# Notes on a Helical Minibinder against an Immunity Protein 63 Domain

## The starting interface

The target was a bacterial immunity protein 63 domain-containing protein, and the binder was a 64-residue minibinder.

Target sequence: MIIKLKNKIESEVAKIGNLKLDEFGIYFSEQPSYYPEGISVIEDGNGRYNLVFTERGEITSEIPKLDDNEVTYQILKIIIKNISSHNIDEKDVDLIDNLIKNNEFEKVSQLVEKVQENRYRYEKELFEKISPLYTSWYEREHS

Starting design: NMSLEEAIEIIQKLVKELGKKKGLSEEEAEDIIEKYTEFVKEFKGPFSPSSIVRYFLQNPDLFP

A model of the two together, with the target as the first chain:
């Protein structure tokens, strides 16, 4: 069951790049145990899954009772947001920094909004390569 | 290199000014400030204004 889910998620991820799930700290466990650092996908024994987020051996968050599509969506969202976070244009960082130094916070606000809208469009494009279902879920979260 | 206090001041300014545009309450802005400052308290490298800006842009979900 969890091996079938892992294969499904790997297949979906392959649509947006040659990416390895463990490079994002995402692990799959057939046992009711979790890794001390990262994100563990755990079967709950009722045909569903729990996502367990840990830092330094402590659970920081948990998303319980997810079906196959829901857990797939959550994993894809984590990966896509990670990809987009590393795609930030350093020229925008430098420009915002200069605007802050000059107390031009109205312009900071405008540029931040532009950067975040561009990130949302990029993230949505990645979801669109995978599935209209997951795209519509992502759009609903941001409406 | 800037001090921890200087880094927190940048976060406060960013959140408060951006929050005015979004109509955030003072309580909402303080909660967001607290979330961003946890990064600064855990950061082990030298602080710079650009590193604070980069973190802010990388973590948009903390800011509504």
């Amino acid at each position: 069951m969890i091996i079938k889910l892992k294969n499904k998620i790997e297949s979906e991820v392959a649509k947006i790049g040659n990416l390895k799930l463990d490079e994002f700290g995402i692990y799959f466990s057939e046992q009711p145990s979790y890794y001390p650092e990262g994100i563990s996908v755990i079967e709950d024994g009722n045909g569903r899954y729990n996502l367990v987020f840990t830092e330094r051996g402590e659970i920081t968050s948990e998303i319980p009772k997810l079906d196959d599509n829901e857990v797939t969506y959550q994993i894809l969202k984590i990966i896509i947001k990670n990809i987009s976070s590393h795609n930030i244009d350093e020229k925008d960082v430098d420009l915002i920094d200069n605007l802050i130094k000059n107390n031009e916070f109205e312009k900071v606000s405008q540029l931040v909004e532009k950067v975040q809208e561009n990130r949302y469009r990029y993230e949505k494009e990645l979801f669109e390569k995978i599935s209209p279902l997951y795209t519509s879920w992502y759009e609903r979260e941001h409406s | 290199n800037m001090s921890l206090e200087e880094a927190i001041e940048i976060i406060q300014k960013l959140v408060k000014e951006l929050g005015k545009k979004k109509g955030l309450s003072e309580e909402e802005a303080e909660d967001i400030i607290e979330k961003y400052t946890e990064f600064v308290k855990e950061f082990k490298g030298p602080f710079s204004p650009s590193s604070i800006v980069r973190y802010f842009l990388q973590n948009p979900d903390l800011f509504p």

All structures and binding effects described here were computed, not measured, and would need experiments to confirm them.

The starting design sat on the target through its helices 1 and 3. On helix 1, Leu14 and Leu18 packed against a greasy strip that included the target's Ile100, Val108 and Val112, while Lys13 and Glu17 lay against its Phe105. On helix 3, Val53, Phe56 and Leu57 covered target residues from Ile88 to Val115. Charged pairs framed this core: binder Lys21 with target Glu113, Arg54 with Glu90, and Asp61 with Lys81. The site was therefore a hydrophobic groove with a largely acidic rim.

## Helix 1 beside Phe105

The first variant carried lysine in place of Glu17. Once this was made, the binder was predicted to grip the target more loosely than the template, which stayed as it was. Glu17 had packed on the target's Phe105, and Lys17 did the same. The only listed loss was distant, between binder Pro60 and target Gln116. The contacts do not really explain the drop.

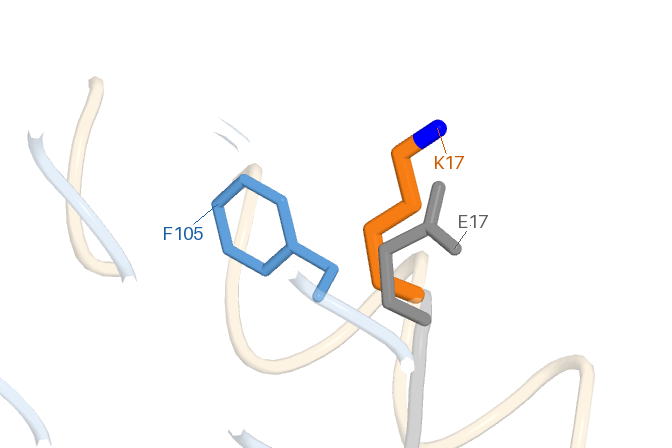
Close-up of lysine in place of Glu17, with the old side chain gray, the new one orange and the target's Phe105 blue. These views use one predicted model apiece and draw its polar contacts as dashes; the discussion ignores those that don't recur across predictions.

Next came leucine in place of Ile10, one helical turn before Leu14. Predicted affinity increased relative to the template, and the variant became the new template. Ile10 had made no steady contact with the target, whereas Leu10 packed on its Ile100. Leucine is the same size but branches differently, which probably let it reach this greasy neighbor. Nearby, Lys21 moved its salt bridge from target Glu113 to Glu106.

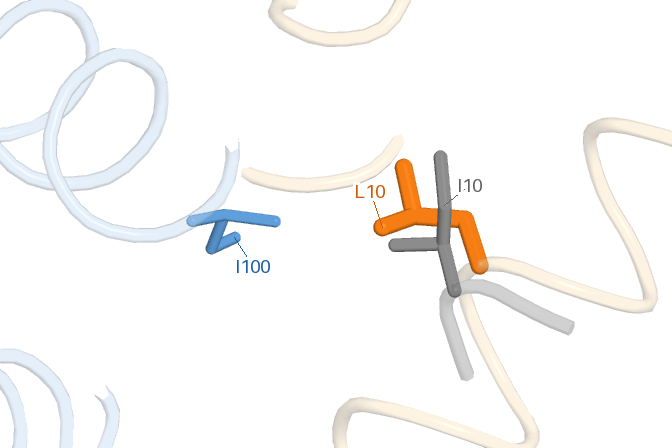
Close-up of leucine in place of Ile10, with the target's Ile100.

The third variant had glutamine in place of Lys13. Modelled in complex with the target, it was seemingly a weaker binder, and the template was kept. Lys13 had packed on the target's Phe105 and hydrogen-bonded to Asn103. Gln13 kept the first contact and lost the second. Perhaps an uncharged polar side chain suited the aromatic ring less well, though the contacts alone do not settle it.

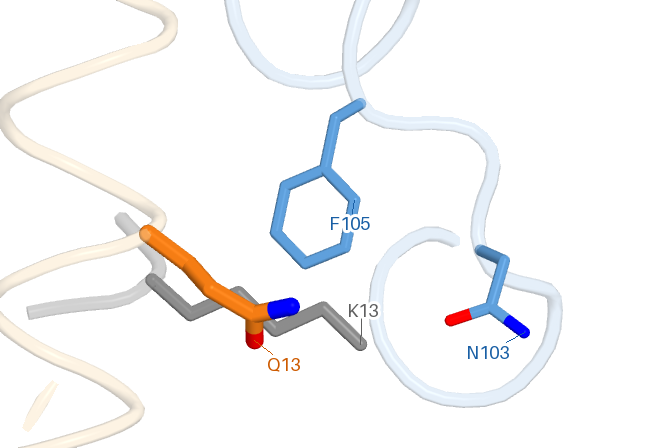
Close-up of glutamine in place of Lys13, with the target's Asn103 and Phe105.

Two substitutions followed together: valine in place of Lys13 and aspartate in place of Lys21. With the template as reference, predicted affinity was maintained, and the template did not change. Val13 still packed on the target's Phe105 but could not hydrogen-bond to Asn103. Asp21 gave up the salt bridge to target Glu106, as its negative charge required, and hydrogen-bonded to Ser109 instead. That new bond may have offset the lost one, but the pair cannot be separated.

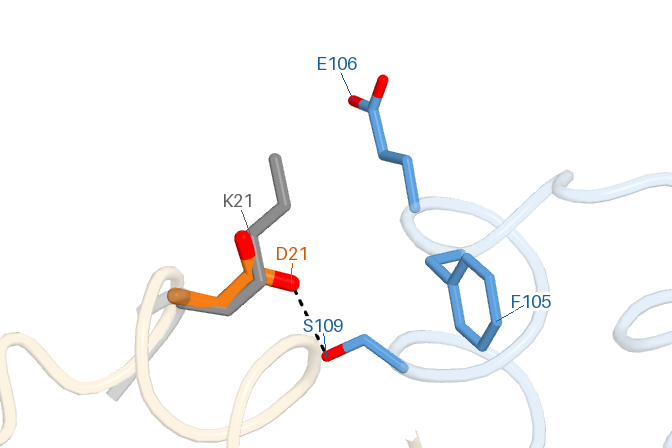
Close-up of aspartate in place of Lys21, with the target's Phe105, Glu106 and Ser109.

## Helix 3 over the hydrophobic groove

Here is the call for isoleucine in place of Val53, at the start of helix 3's contact face: predicted binding was up, and this became the template. Val53 had packed on the target's Val93 and Ile96. Ile53 kept both and added Asp97 and Ile100. The extra carbon likely filled more of the groove. The gain came even though Lys13 lost its hydrogen bond to Asn103 and Arg54 its packing on Val93.

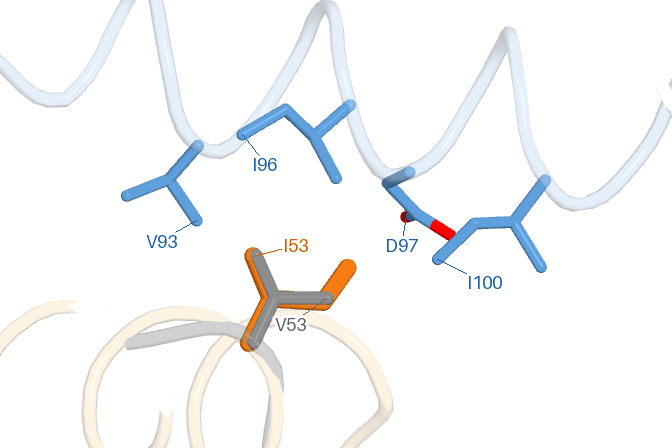
Close-up of isoleucine in place of Val53, with the target's Val93, Ile96, Asp97 and Ile100.

The next variant paired asparagine in place of Leu14 with methionine in place of Leu57. Once both were made, the binder was predicted to grip the target far more loosely than the template, which stood. Leu14 had packed on the target's Ile100. Leu57 had packed on Ile88, Ile96, Val112 and Val115, with its backbone hydrogen-bonded to Gln116 and Arg119. The model could not place the variant reliably, so it offers no new contacts to compare. Putting polar asparagine into a greasy site is a plausible cause, but methionine's share is unknown.

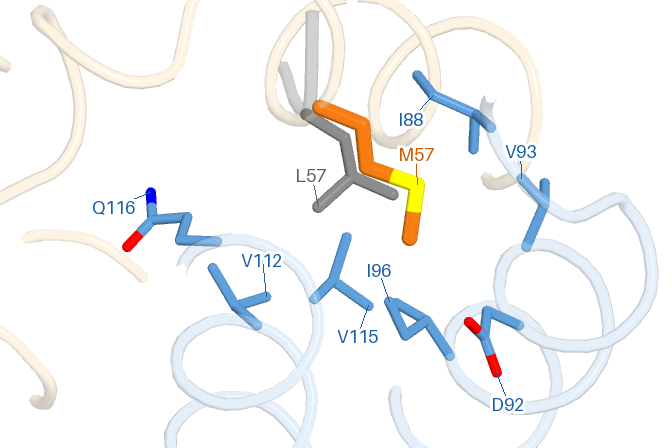
Close-up of methionine in place of Leu57, with the target's Ile88, Asp92, Val93, Ile96, Val112, Val115 and Gln116.

Arginine in place of Lys13 was then tried alone. Predicted affinity matched that of the template, which was retained. Arg13 packed on the target's Phe105 as Lys13 had, and added a hydrogen bond to Asn103. Both side chains are long and positively charged, so near-equivalence is unsurprising, and the extra bond seemed to bring little.

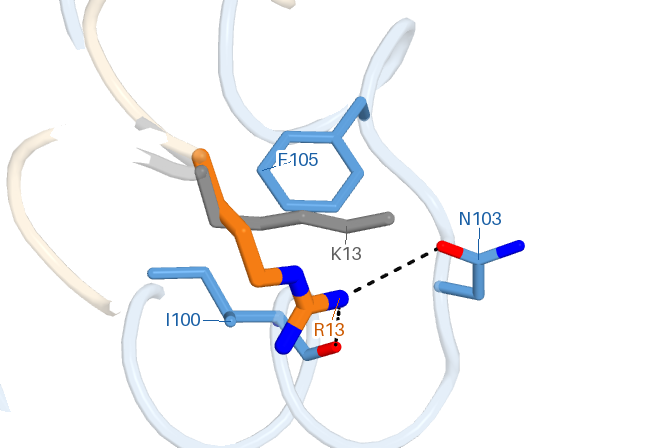
Close-up of arginine in place of Lys13, with the target's Ile100, Asn103 and Phe105.

The following variant had lysine in place of Ser50, one turn before Ile53. Modelled in complex with the target, it was seemingly no different as a binder, and the template remained. Ser50 had only brushed the target's Val93, Asp94 and Asp97. Lys50 packed on all three and formed a salt bridge with Asp94. Holding a flexible, water-loving side chain in place may have cost about as much as the new contacts returned.

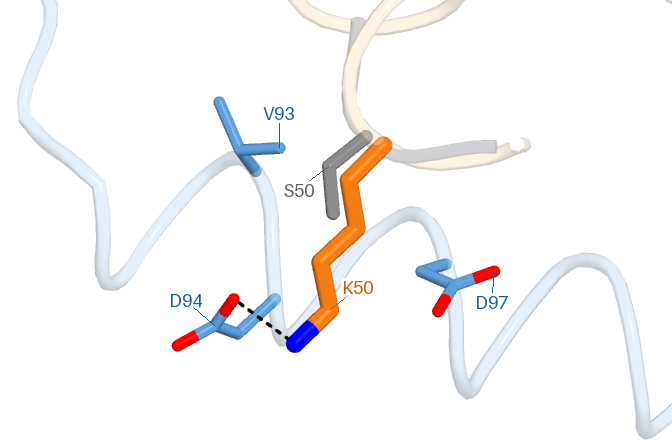
Close-up of lysine in place of Ser50, with the target's Val93, Asp94 and Asp97.

## Around Val112 and Ser109

Two substitutions came next: glutamine in place of Leu18 on helix 1 and leucine in place of Pro60 near the end of helix 3. With the template as reference, predicted affinity increased, and the pair was carried forward. Leu18 had packed on the target's Val108 and Ser109; Gln18 hydrogen-bonded to Ser109 and packed on Val112. Pro60 had touched Gln116 and Arg119; Leu60 packed on Val112 and Gln116. Matching a polar side chain to Ser109 and a greasy one to Val112 may have helped, but neither substitution can claim the gain. Lys21 lost its salt bridge with Glu106.

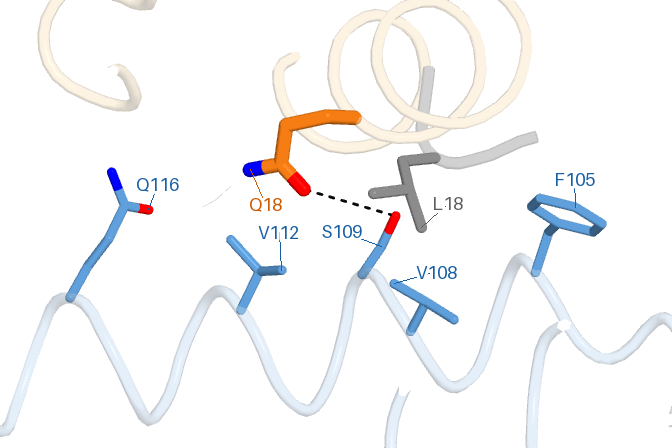
Close-up of glutamine in place of Leu18, with the target's Phe105, Val108, Ser109, Val112 and Gln116.

Here is the call for phenylalanine in place of Lys21 together with lysine in place of Ser50: predicted binding was flat, and the template stayed. In the template, Lys21 packed on the target's Ser109 and formed a salt bridge with Glu113. Phe21 had no steady contact, as an uncharged ring cannot replace that ion pair. Lys50 again packed on Val93, Asp94 and Asp97 and paired with Asp94. One change may have masked the other.

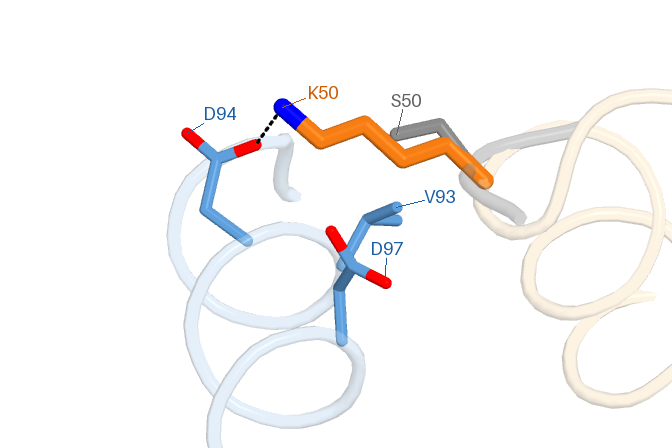
Close-up of lysine in place of Ser50, with the target's Val93, Asp94 and Asp97.

Arginine in place of Lys13 was next combined with asparagine in place of Pro64, the binder's last residue. Once both were made, the binder was predicted to grip the target about as tightly as the template, which was kept. Arg13 packed on the target's Phe105, just as Lys13 had. Pro64 had touched nothing steadily, and Asn64 only grazed Gln116. With so little altered at either site, a level result seems reasonable.

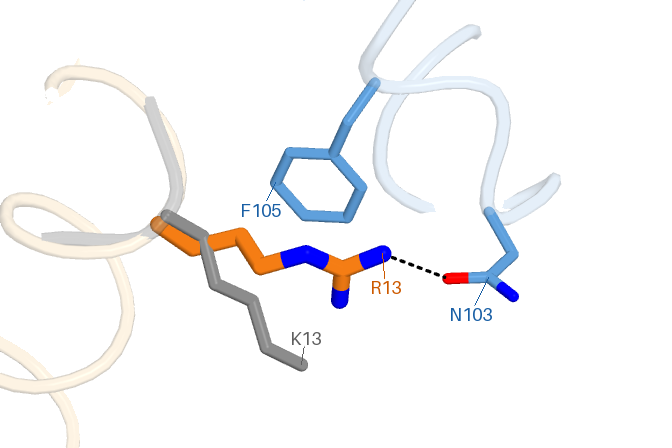
Close-up of arginine in place of Lys13, with the target's Asn103 and Phe105.

## The edge from Ile88 to Gln116

The next variant had tyrosine in place of Lys22 and isoleucine in place of Gln58. Predicted affinity decreased relative to the template, which stood. Lys22 had hydrogen-bonded to the target's Gln116, and Tyr22 scarcely reached it. Ile58 kept Gln58's packing on Ile88 and added Ser85. Elsewhere Leu14 lost Ile100. The missing hydrogen bond may have contributed, but the two substitutions were not tested apart.

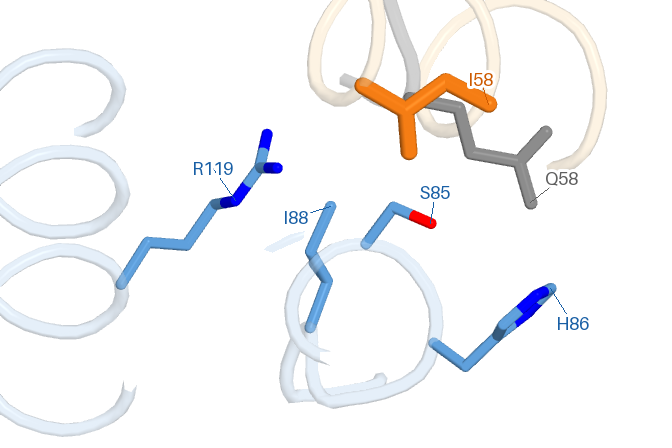
Close-up of isoleucine in place of Gln58, with the target's Ser85, His86, Ile88 and Arg119.

Alanine in place of Leu10 was then paired with phenylalanine in place of Leu60. Modelled in complex with the target, this variant was seemingly a far weaker binder, and the template was unchanged. Ala10 still met the target's Ile100 and Phe105, but with a much smaller side chain. Phe60 lost the packing on Val112 and Gln116, leaving a backbone hydrogen bond to Gln116. The whole binder shifted, and Leu14 lost both Ile100 and Phe105. Lost greasy bulk at position 10 probably mattered, though Phe60 may share the blame.

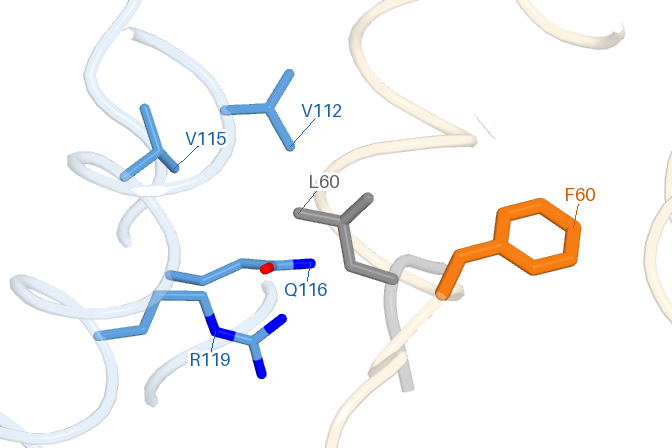
Close-up of phenylalanine in place of Leu60, with the target's Val112, Val115, Gln116 and Arg119.

Phenylalanine in place of Leu60 returned alongside glutamate in place of Gln58. With the template as reference, predicted affinity decreased, so the template was kept. Phe60 this time packed on the target's Val112 and Gln116, as Leu60 had, and Glu58 touched Ser85 and Ile88. Yet Leu14 again lost Ile100 and Phe105. The larger ring may have disturbed the fit of helix 1, but Glu58 cannot be ruled out.

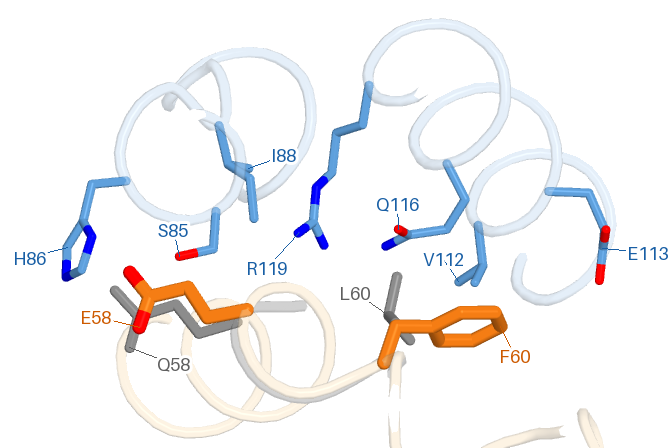
Close-up of phenylalanine in place of Leu60 and glutamate in place of Gln58, with the target's Ser85, His86, Ile88, Val112, Glu113, Gln116 and Arg119.

## Helix 1 at positions 13 and 12

Here is the call for arginine in place of Lys13, alone on the current template: predicted binding was flat, and nothing was carried forward. Both side chains packed on the target's Phe105, and no other contact changed. Like charge and similar length probably made them interchangeable.

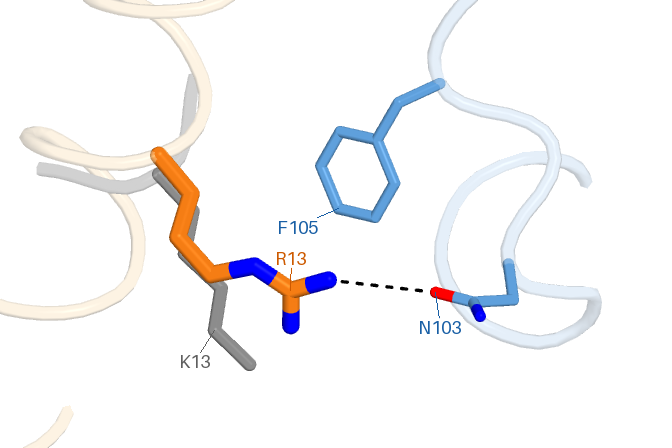
Close-up of arginine in place of Lys13, with the target's Asn103 and Phe105.

The last variant had glutamate in place of Gln12. Once this was made, the binder was predicted to grip the target about as tightly as the template, which stood. Neither side chain made steady contact with the target, which fits the level result. The backbone of Glu17 gained a hydrogen bond to Ser109, without evident benefit.

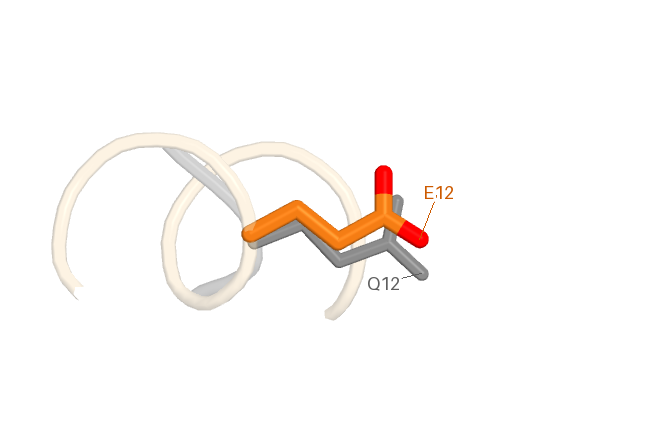
Close-up of glutamate in place of Gln12, where no target residue is close enough to be drawn.

## What this target wants from a binder

The best design was the template formed when Gln18 and Leu60 joined Leu10 and Ile53. It was predicted to bind far better than the starting design.

Final design: NMSLEEAIELIQKLVKEQGKKKGLSEEEAEDIIEKYTEFVKEFKGPFSPSSIIRYFLQNLDLFP

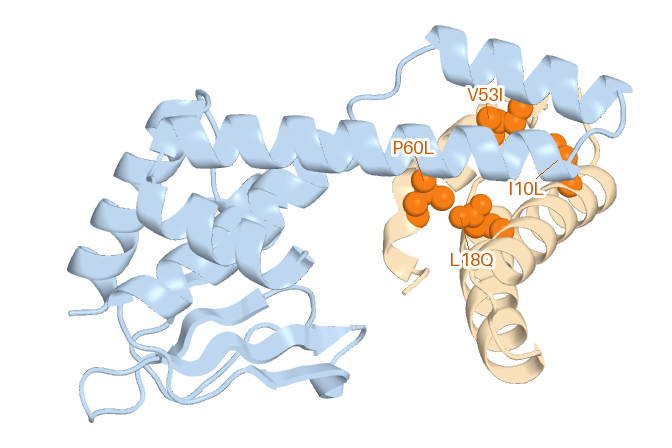
The whole final complex, with the target pale blue, the binder pale orange and the side chains that differ from the start shown as orange spheres.

The predictions favor a greasy core shared by two helices. Position 53 is the clearest case: isoleucine outdid valine against the target's Val93, Ile96, Asp97 and Ile100. At position 10, leucine outdid isoleucine, and alanine featured in a much weaker pair. Leu14 and Leu57 are best left as leucines, since changing both together was predicted to be severely damaging.

Around that core, the predictions favor Gln18 near Ser109 with Leu60 over Val112, a gain known only for the pair. Phenylalanine at position 60 appeared in two weaker variants, never alone. Gln58 and Lys22 also look worth keeping, with the same doubt.

Charge needs more care. Lysine and arginine served equally well at position 13 beside Phe105, whereas glutamine did not. Glu17 was better left alone. An added salt bridge from position 50 brought no predicted gain, and replacing Lys21 cost nothing visible in two paired tests. For this target, the predictions reward filling the groove more reliably than adding charged contacts at its rim.